# Nanobody mutations against a Bradyrhizobium nuclear transport factor 2 family protein

The target was a nuclear transport factor 2 family protein from an unclassified Bradyrhizobium.

Target sequence, possibly a single domain: MKKEEMMTINRDHAAAADHEAVARNVEAFRLAQIAADPKALSVLCSDDLSYSHSSGFLEDKAAFIANATDGKTEFLSIAYKDPTIKIVGPAAIVRFHWMAEMMTDGKKVANSLHILMNWLKQGDEWKLLSRSATKL

Starting nanobody, numbered sequentially rather than by an antibody scheme: EVQLVESGGGLVQTGDSLRLSCAASGSVLSTGAAAWFRQAPGKQRELVARVFINGVLEYADFAKVRFTISRDTAKQTVYLQMSSLRPEDTAVYYCAVDSKYVDYWGQGTQVTVSS

A model of the two together, with the target as the first chain:
Amino acid sequence: MKKEEMMTINRDHAAAADHEAVARNVEAFRLAQIAADPKALSVLCSDDLSYSHSSGFLEDKAAFIANATDGKTEFLSIAYKDPTIKIVGPAAIVRFHWMAEMMTDGKKVANSLHILMNWLKQGDEWKLLSRSATKL
Amino acid sequence: EVQLVESGGGLVQTGDSLRLSCAASGSVLSTGAAAWFRQAPGKQRELVARVFINGVLEYADFAKVRFTISRDTAKQTVYLQMSSLRPEDTAVYYCAVDSKYVDYWGQGTQVTVSS
């Protein structure tokens, strides 16, 4: 196999591996949010996390995890519809329609949002760097 | 339980002013964007004004000269000051708060502007 063909094959494997790793971590984040699991969320999030709600309310990593695990909102389900992942060097752009059912203040409510996530490869691991929600 | 309670509506005459208030329970306005919507009979509900959590304001075209939205997060209240009211402003006015993952709505307050 020629050197140029081997370098192309290695680049394709790295991109496919990155895509697969990001997809796995995106799913793990969905499950961790439903479970309100602070350890799983901490592992998946960058220390530099910026988490933006559709209202414009911003949380850093510590605030996001505290608020996700305080028991005031319980996610009964979260679905990611039509997810896309684009790898751009050490960055990944992830988009999907977020559809959730939750209990808040003792009432079942549903909501749907458009989500942008940016994941960053930090060492060998892909970490959530930023997340922003737009109302549909 | 989060509740939004509108007040200040009523029957007024063309040219009058009204101030609507929306009292929010808890601290929902500390994490939410607040808005006023209105719905006239037979029409779709429409945005009147919004205040984002960072203080940026948004107005519908019909409102941006005559209406002013403001909020007081210490009192957890959002206001709509309406001036130079016209019969076409007759509607039920709703307070809404988009807070993190949940949208909250009030029951509405009737504003009727007579000729």

All structures and outcomes here were computed, and none has been tested experimentally.

## CDR1 at target Phe57

The first mutant had aspartate in place of binder Thr31, a CDR1 residue that rested against target Phe57 and hydrogen-bonded to target Ser55 through the backbone. It was predicted to roughly match the starting design, which remained the current lead. Asp31 kept the Phe57 contact without the hydrogen bond, suggesting that this bond mattered little.

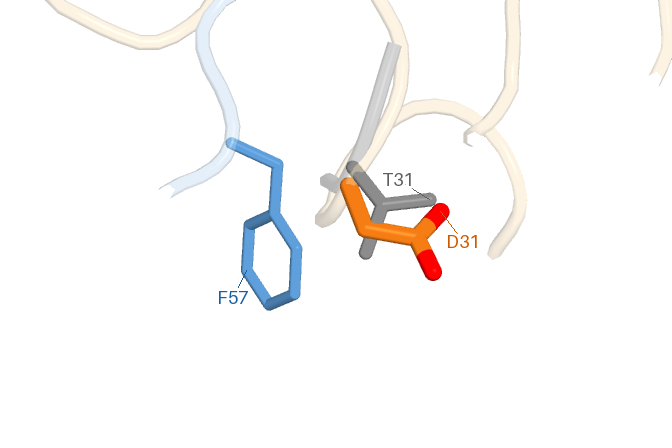
Aspartate in place of binder Thr31 beside target Phe57, with the old side chain gray, the new one orange and target residues blue. The close-ups each come from a single predicted structure, whose polar contacts are dashed; only those that persist from model to model count as bonds in the text.

## CDR2 and CDR3 along the target's strands

The next mutant combined histidine in place of binder Ile53, which lay against target Phe57 from CDR2, with phenylalanine in place of binder Tyr101 in CDR3. That tyrosine hydrogen-bonded to target Gln33 and Tyr51, made a backbone hydrogen bond with Asn111, and nestled among His53, Phe75, Trp98 and Met102. The pair appeared detrimental to predicted binding and was dropped. No reliable pose emerged. Losing the tyrosine hydroxyl was a plausible cause, though the histidine could also have been responsible.

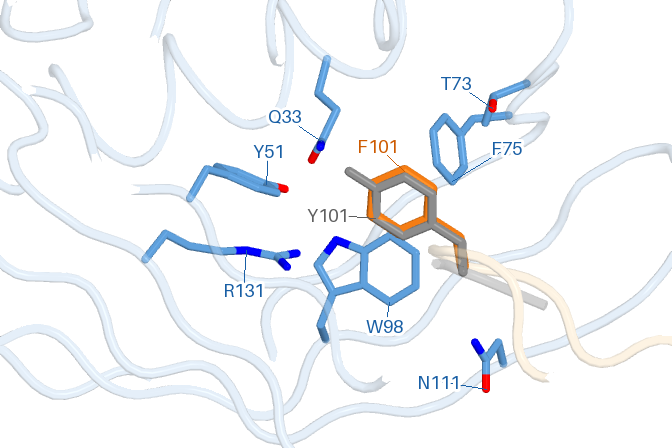
Phenylalanine in place of binder Tyr101, with target Gln33, Tyr51, Phe75 and Trp98.

Histidine in place of binder Asp103 altered a CDR3 residue that formed a salt bridge with target Lys135. Modeling suggested that the binder lost much of its affinity, and the mutation was discarded. The complex could not be modeled with confidence, but histidine lacks a negative charge, so the missing ion pair was the likely reason.

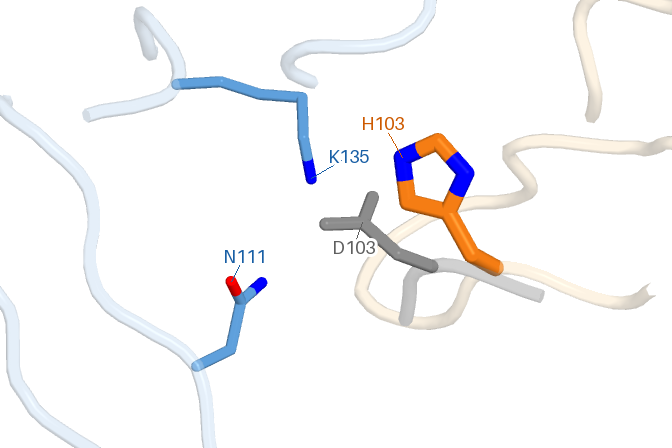
Histidine in place of binder Asp103, with target Asn111 and Lys135.

Glutamine in place of binder Ile53, next to target Phe57, was paired with methionine in place of binder Val102, which touched target Val109. The current lead was predicted to remain by far the better binder. The mutant had no dependable pose. Both mutations replaced a compact, branched side chain with a longer, more flexible one, and either may have fitted poorly.

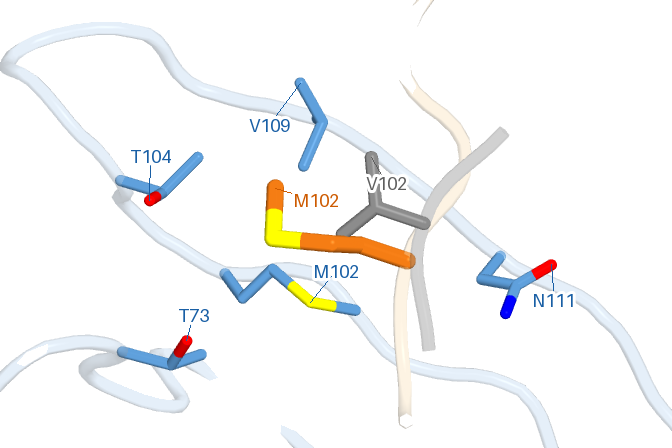
Methionine in place of binder Val102, with target Met102, Thr104 and Val109.

## Around target Ser55

One CDR2 mutant carried lysine in place of binder Phe52, which had no consistent target contact, and valine in place of binder Ile53, the neighbor of target Phe57. The combination appeared beneficial to predicted binding and became the current lead. Both new residues touched target Ser55, while binder Asp98 stopped doing so. Val53 also retained Phe57 and formed a backbone-to-backbone hydrogen bond with Ser55. The smaller valine may have let the main chains approach, although neither mutation was tested alone.

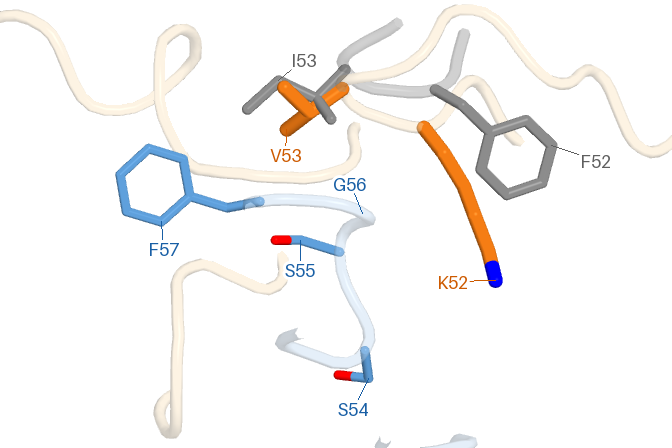
Lysine in place of binder Phe52 and valine in place of Ile53, with target Ser54, Ser55, Gly56 and Phe57.

Leucine in place of binder Val53, at those Ser55 and Phe57 contacts, came with threonine in place of binder Tyr101, in the pocket around target Phe75 and Trp98. Modeling suggested a large loss of affinity, so neither was kept. The binder's placement was uncertain. Threonine was probably too short to fill the pocket or reach target Gln33 and Tyr51, and leucine may have disturbed the backbone pairing.

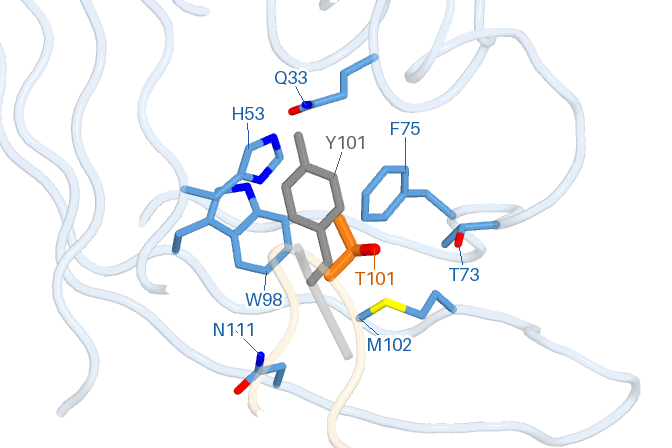
Threonine in place of binder Tyr101, overlaid on the earlier design's pose, with target Gln33, Phe75, Trp98 and Met102.

Another mutant had leucine in place of binder Val53, against target Ser55 and Phe57, plus aspartate in place of binder Gly32, a CDR1 residue that only grazed Ser55. The current lead was expected to bind far better and was retained. No trustworthy pose was found. Leucine was common to this mutant and the previous one, which cast suspicion on it, but a charged side chain at the glycine position could also have crowded the loop.

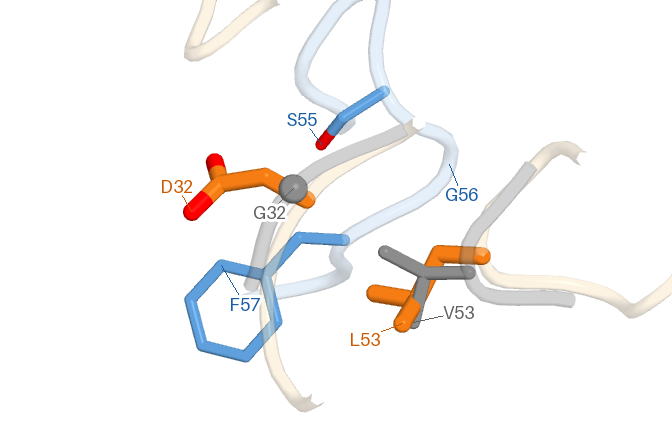
Leucine in place of binder Val53 and aspartate in place of Gly32, overlaid on the earlier design's pose, with target Ser55, Gly56 and Phe57.

## The CDR3 contacts and the edge of CDR1

Arginine in place of binder Ser30, which brushed target Phe57, accompanied phenylalanine in place of binder Tyr101, the hydrogen-bond partner of target Gln33 and Tyr51. Together they appeared harmful to predicted binding and were set aside. The pose was unresolved. Phenylalanine had now fared worse alongside two different mutations, which pointed toward a role for the hydroxyl without isolating it.

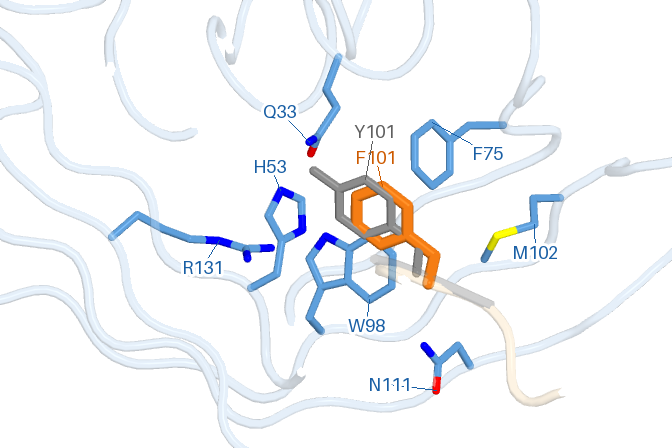
Phenylalanine in place of binder Tyr101, with target Gln33, His53, Phe75 and Trp98.

Glutamate in place of binder Asp98 lengthened a CDR3 side chain that hydrogen-bonded to target Ser54 and formed a salt bridge with Lys135. Modeling suggested that the binder lost affinity, and aspartate stayed. Glu98 still touched Lys135 but made neither polar interaction, and binder Tyr101 lost its hydrogen bonds to target Gln33 and Tyr51. One extra methylene apparently misplaced the carboxylate and shifted the loop, so charge alone was not enough.

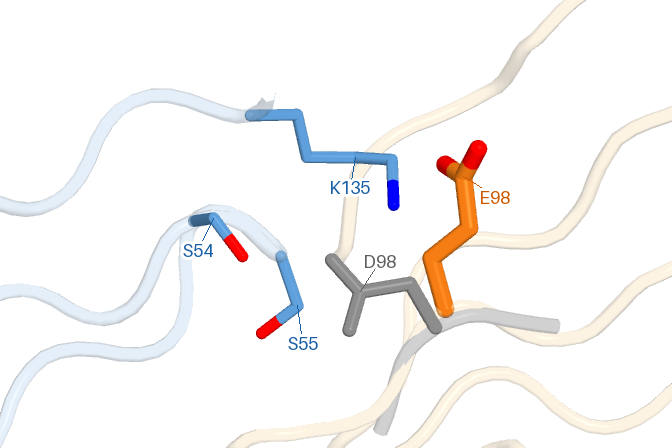
Glutamate in place of binder Asp98, with target Ser54, Ser55 and Lys135.

Asparagine in place of binder Ala33, a CDR1 contact of target Ser55, was combined with glutamate in place of binder Asp103, the other partner of target Lys135. The current lead was predicted to stay far ahead. With no credible pose, the cause remained open: asparagine may have been too bulky beside Ser55, or glutamate too long for the salt bridge.

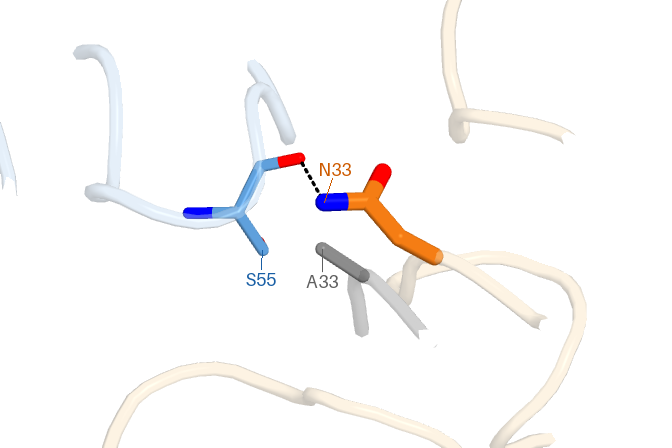
Asparagine in place of binder Ala33, with target Ser55.

Tryptophan in place of binder Gly32, at the fringe of target Ser55, came with leucine in place of binder Val102, against target Val109. These mutations appeared strongly detrimental to predicted binding and were rejected. The model gave no firm placement. Both added bulk, especially the tryptophan, making crowding a reasonable guess.

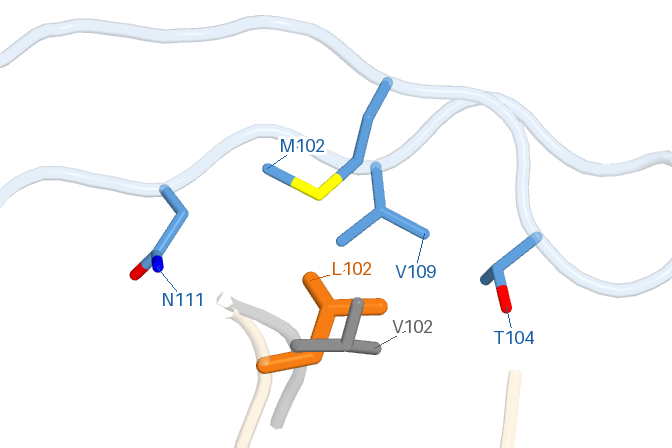
Leucine in place of binder Val102, with target Met102, Thr104 and Val109.

## The target's Ser54–Ser55 loop

A further mutant had alanine in place of binder Gly32 and isoleucine in place of binder Lys52. The glycine had skimmed target Ser55, and the lysine had leaned on it. Modeling suggested reduced affinity, leaving the current lead unchanged. Both new residues met Ser55 only lightly, and binder Val2, in the framework, lost its backbone hydrogen bond to target Asp105. Position 32 may have needed glycine's flexibility, but the two effects could not be separated.

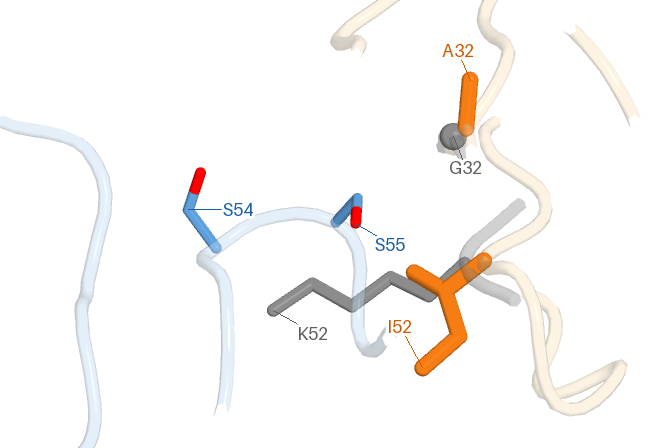
Isoleucine in place of binder Lys52 and alanine in place of Gly32, with target Ser54 and Ser55.

Asparagine in place of binder Ser30, marginally in contact with target Phe57, was tried with valine in place of binder Lys52, against target Ser55. This mutant was predicted to outperform the current lead and replaced it. Asn30 just reached Phe57, and Val52 scarcely met Ser55. These contacts did not explain the gain, though they suggested that lysine's contact with Ser55 was dispensable.

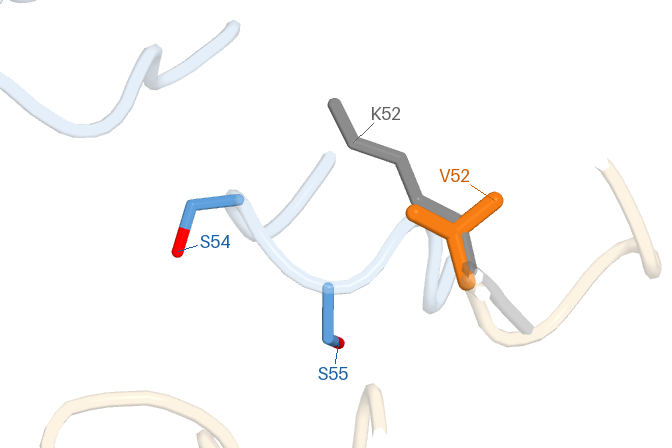
Valine in place of binder Lys52, with target Ser54 and Ser55.

The next mutant carried asparagine in place of binder Ala33, against target Ser55, and alanine in place of binder Ser99, a CDR3 residue without a stable target contact. The pair appeared very damaging to predicted binding and was not kept.

Asn33 hydrogen-bonded to the Ser55 backbone, and Ala99 grazed Ser55. Binder Glu1 and Lys100 gained backbone hydrogen bonds to target Asp105 and Ser54, respectively, and binder Tyr101 reached target Thr73. However, binder Val53 lost both its backbone pairing and its packing with Ser55, and binder Asp98 lost its bond to Ser54. Asparagine may have displaced interactions worth more than those gained, although the alanine could have contributed.

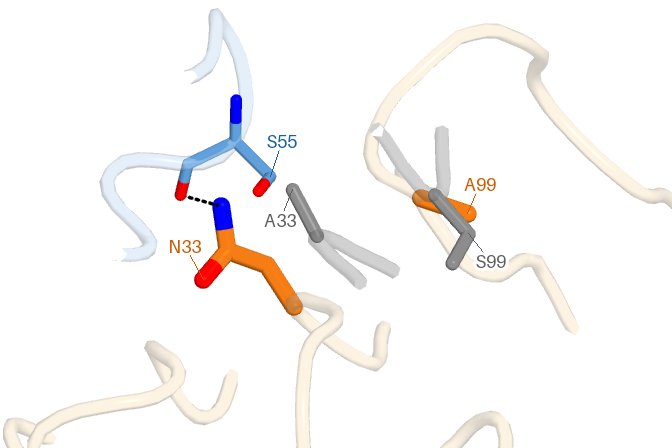
Asparagine in place of binder Ala33 and alanine in place of Ser99, with target Ser55.

## The surface at target His53 and Phe57

Phenylalanine in place of binder Lys100 changed a CDR3 residue that lay across target His53 and Phe57. Modeling suggested that the binder gained affinity, and this mutant became the current lead. Phe100 kept both contacts and added target Asn67 on a nearby helix, while binder Glu1 gained a backbone hydrogen bond to target Asp105. A flat, nonpolar ring probably suited the two aromatic neighbors better than a flexible, charged chain.

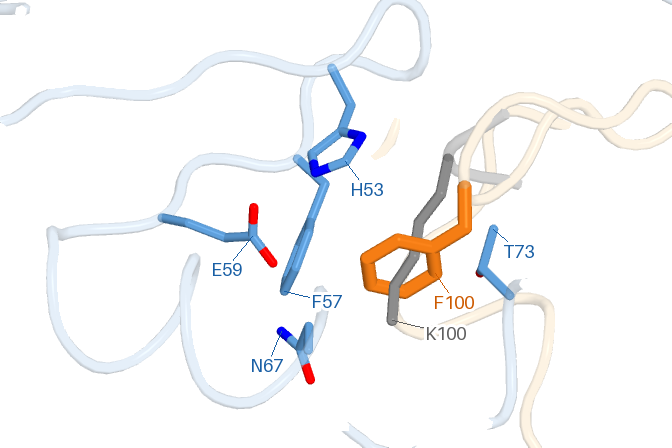
Phenylalanine in place of binder Lys100, with target His53, Phe57 and Asn67.

## What the predictions favored for this target

The best design carried asparagine in place of binder Ser30, valine in place of both Phe52 and Ile53, and phenylalanine in place of Lys100. It was predicted to bind far better than the starting nanobody, with moderate confidence in the modeled interface.

Final sequence: EVQLVESGGGLVQTGDSLRLSCAASGSVLNTGAAAWFRQAPGKQRELVARVVVNGVLEYADFAKVRFTISRDTAKQTVYLQMSSLRPEDTAVYYCAVDSFYVDYWGQGTQVTVSS

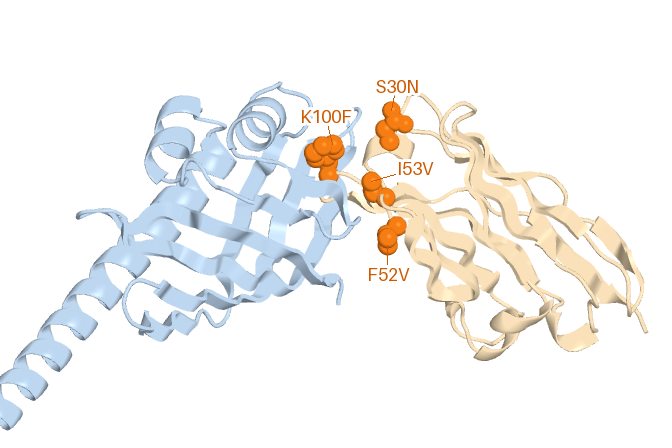
The final complex, with the target pale blue, the binder pale orange and side chains that differ from the start as orange spheres.

The predictions favored an interface carried mainly by CDR3. Binder position 100 preferred an aromatic ring against target His53 and Phe57. Tyrosine at 101 combined a ring for the Phe75, Trp98 and Met102 pocket with a hydroxyl for Gln33 and Tyr51. Aspartates at 98 and 103 engaged target Lys135, and compact Val102 fitted against target Met102, Thr104 and Val109.

Around target Ser55, the models favored small binder residues: Gly32, Ala33 and Val53, the last pairing its backbone with the target's. Binder positions 30, 31 and 52 appeared more tolerant.

The clearest changes to avoid were lengthening binder Asp98 and replacing Asp103 with histidine, each tested alone. Replacing Tyr101 or enlarging positions 32, 33, 53 or 102 was also disfavored, though that evidence came only from paired mutations.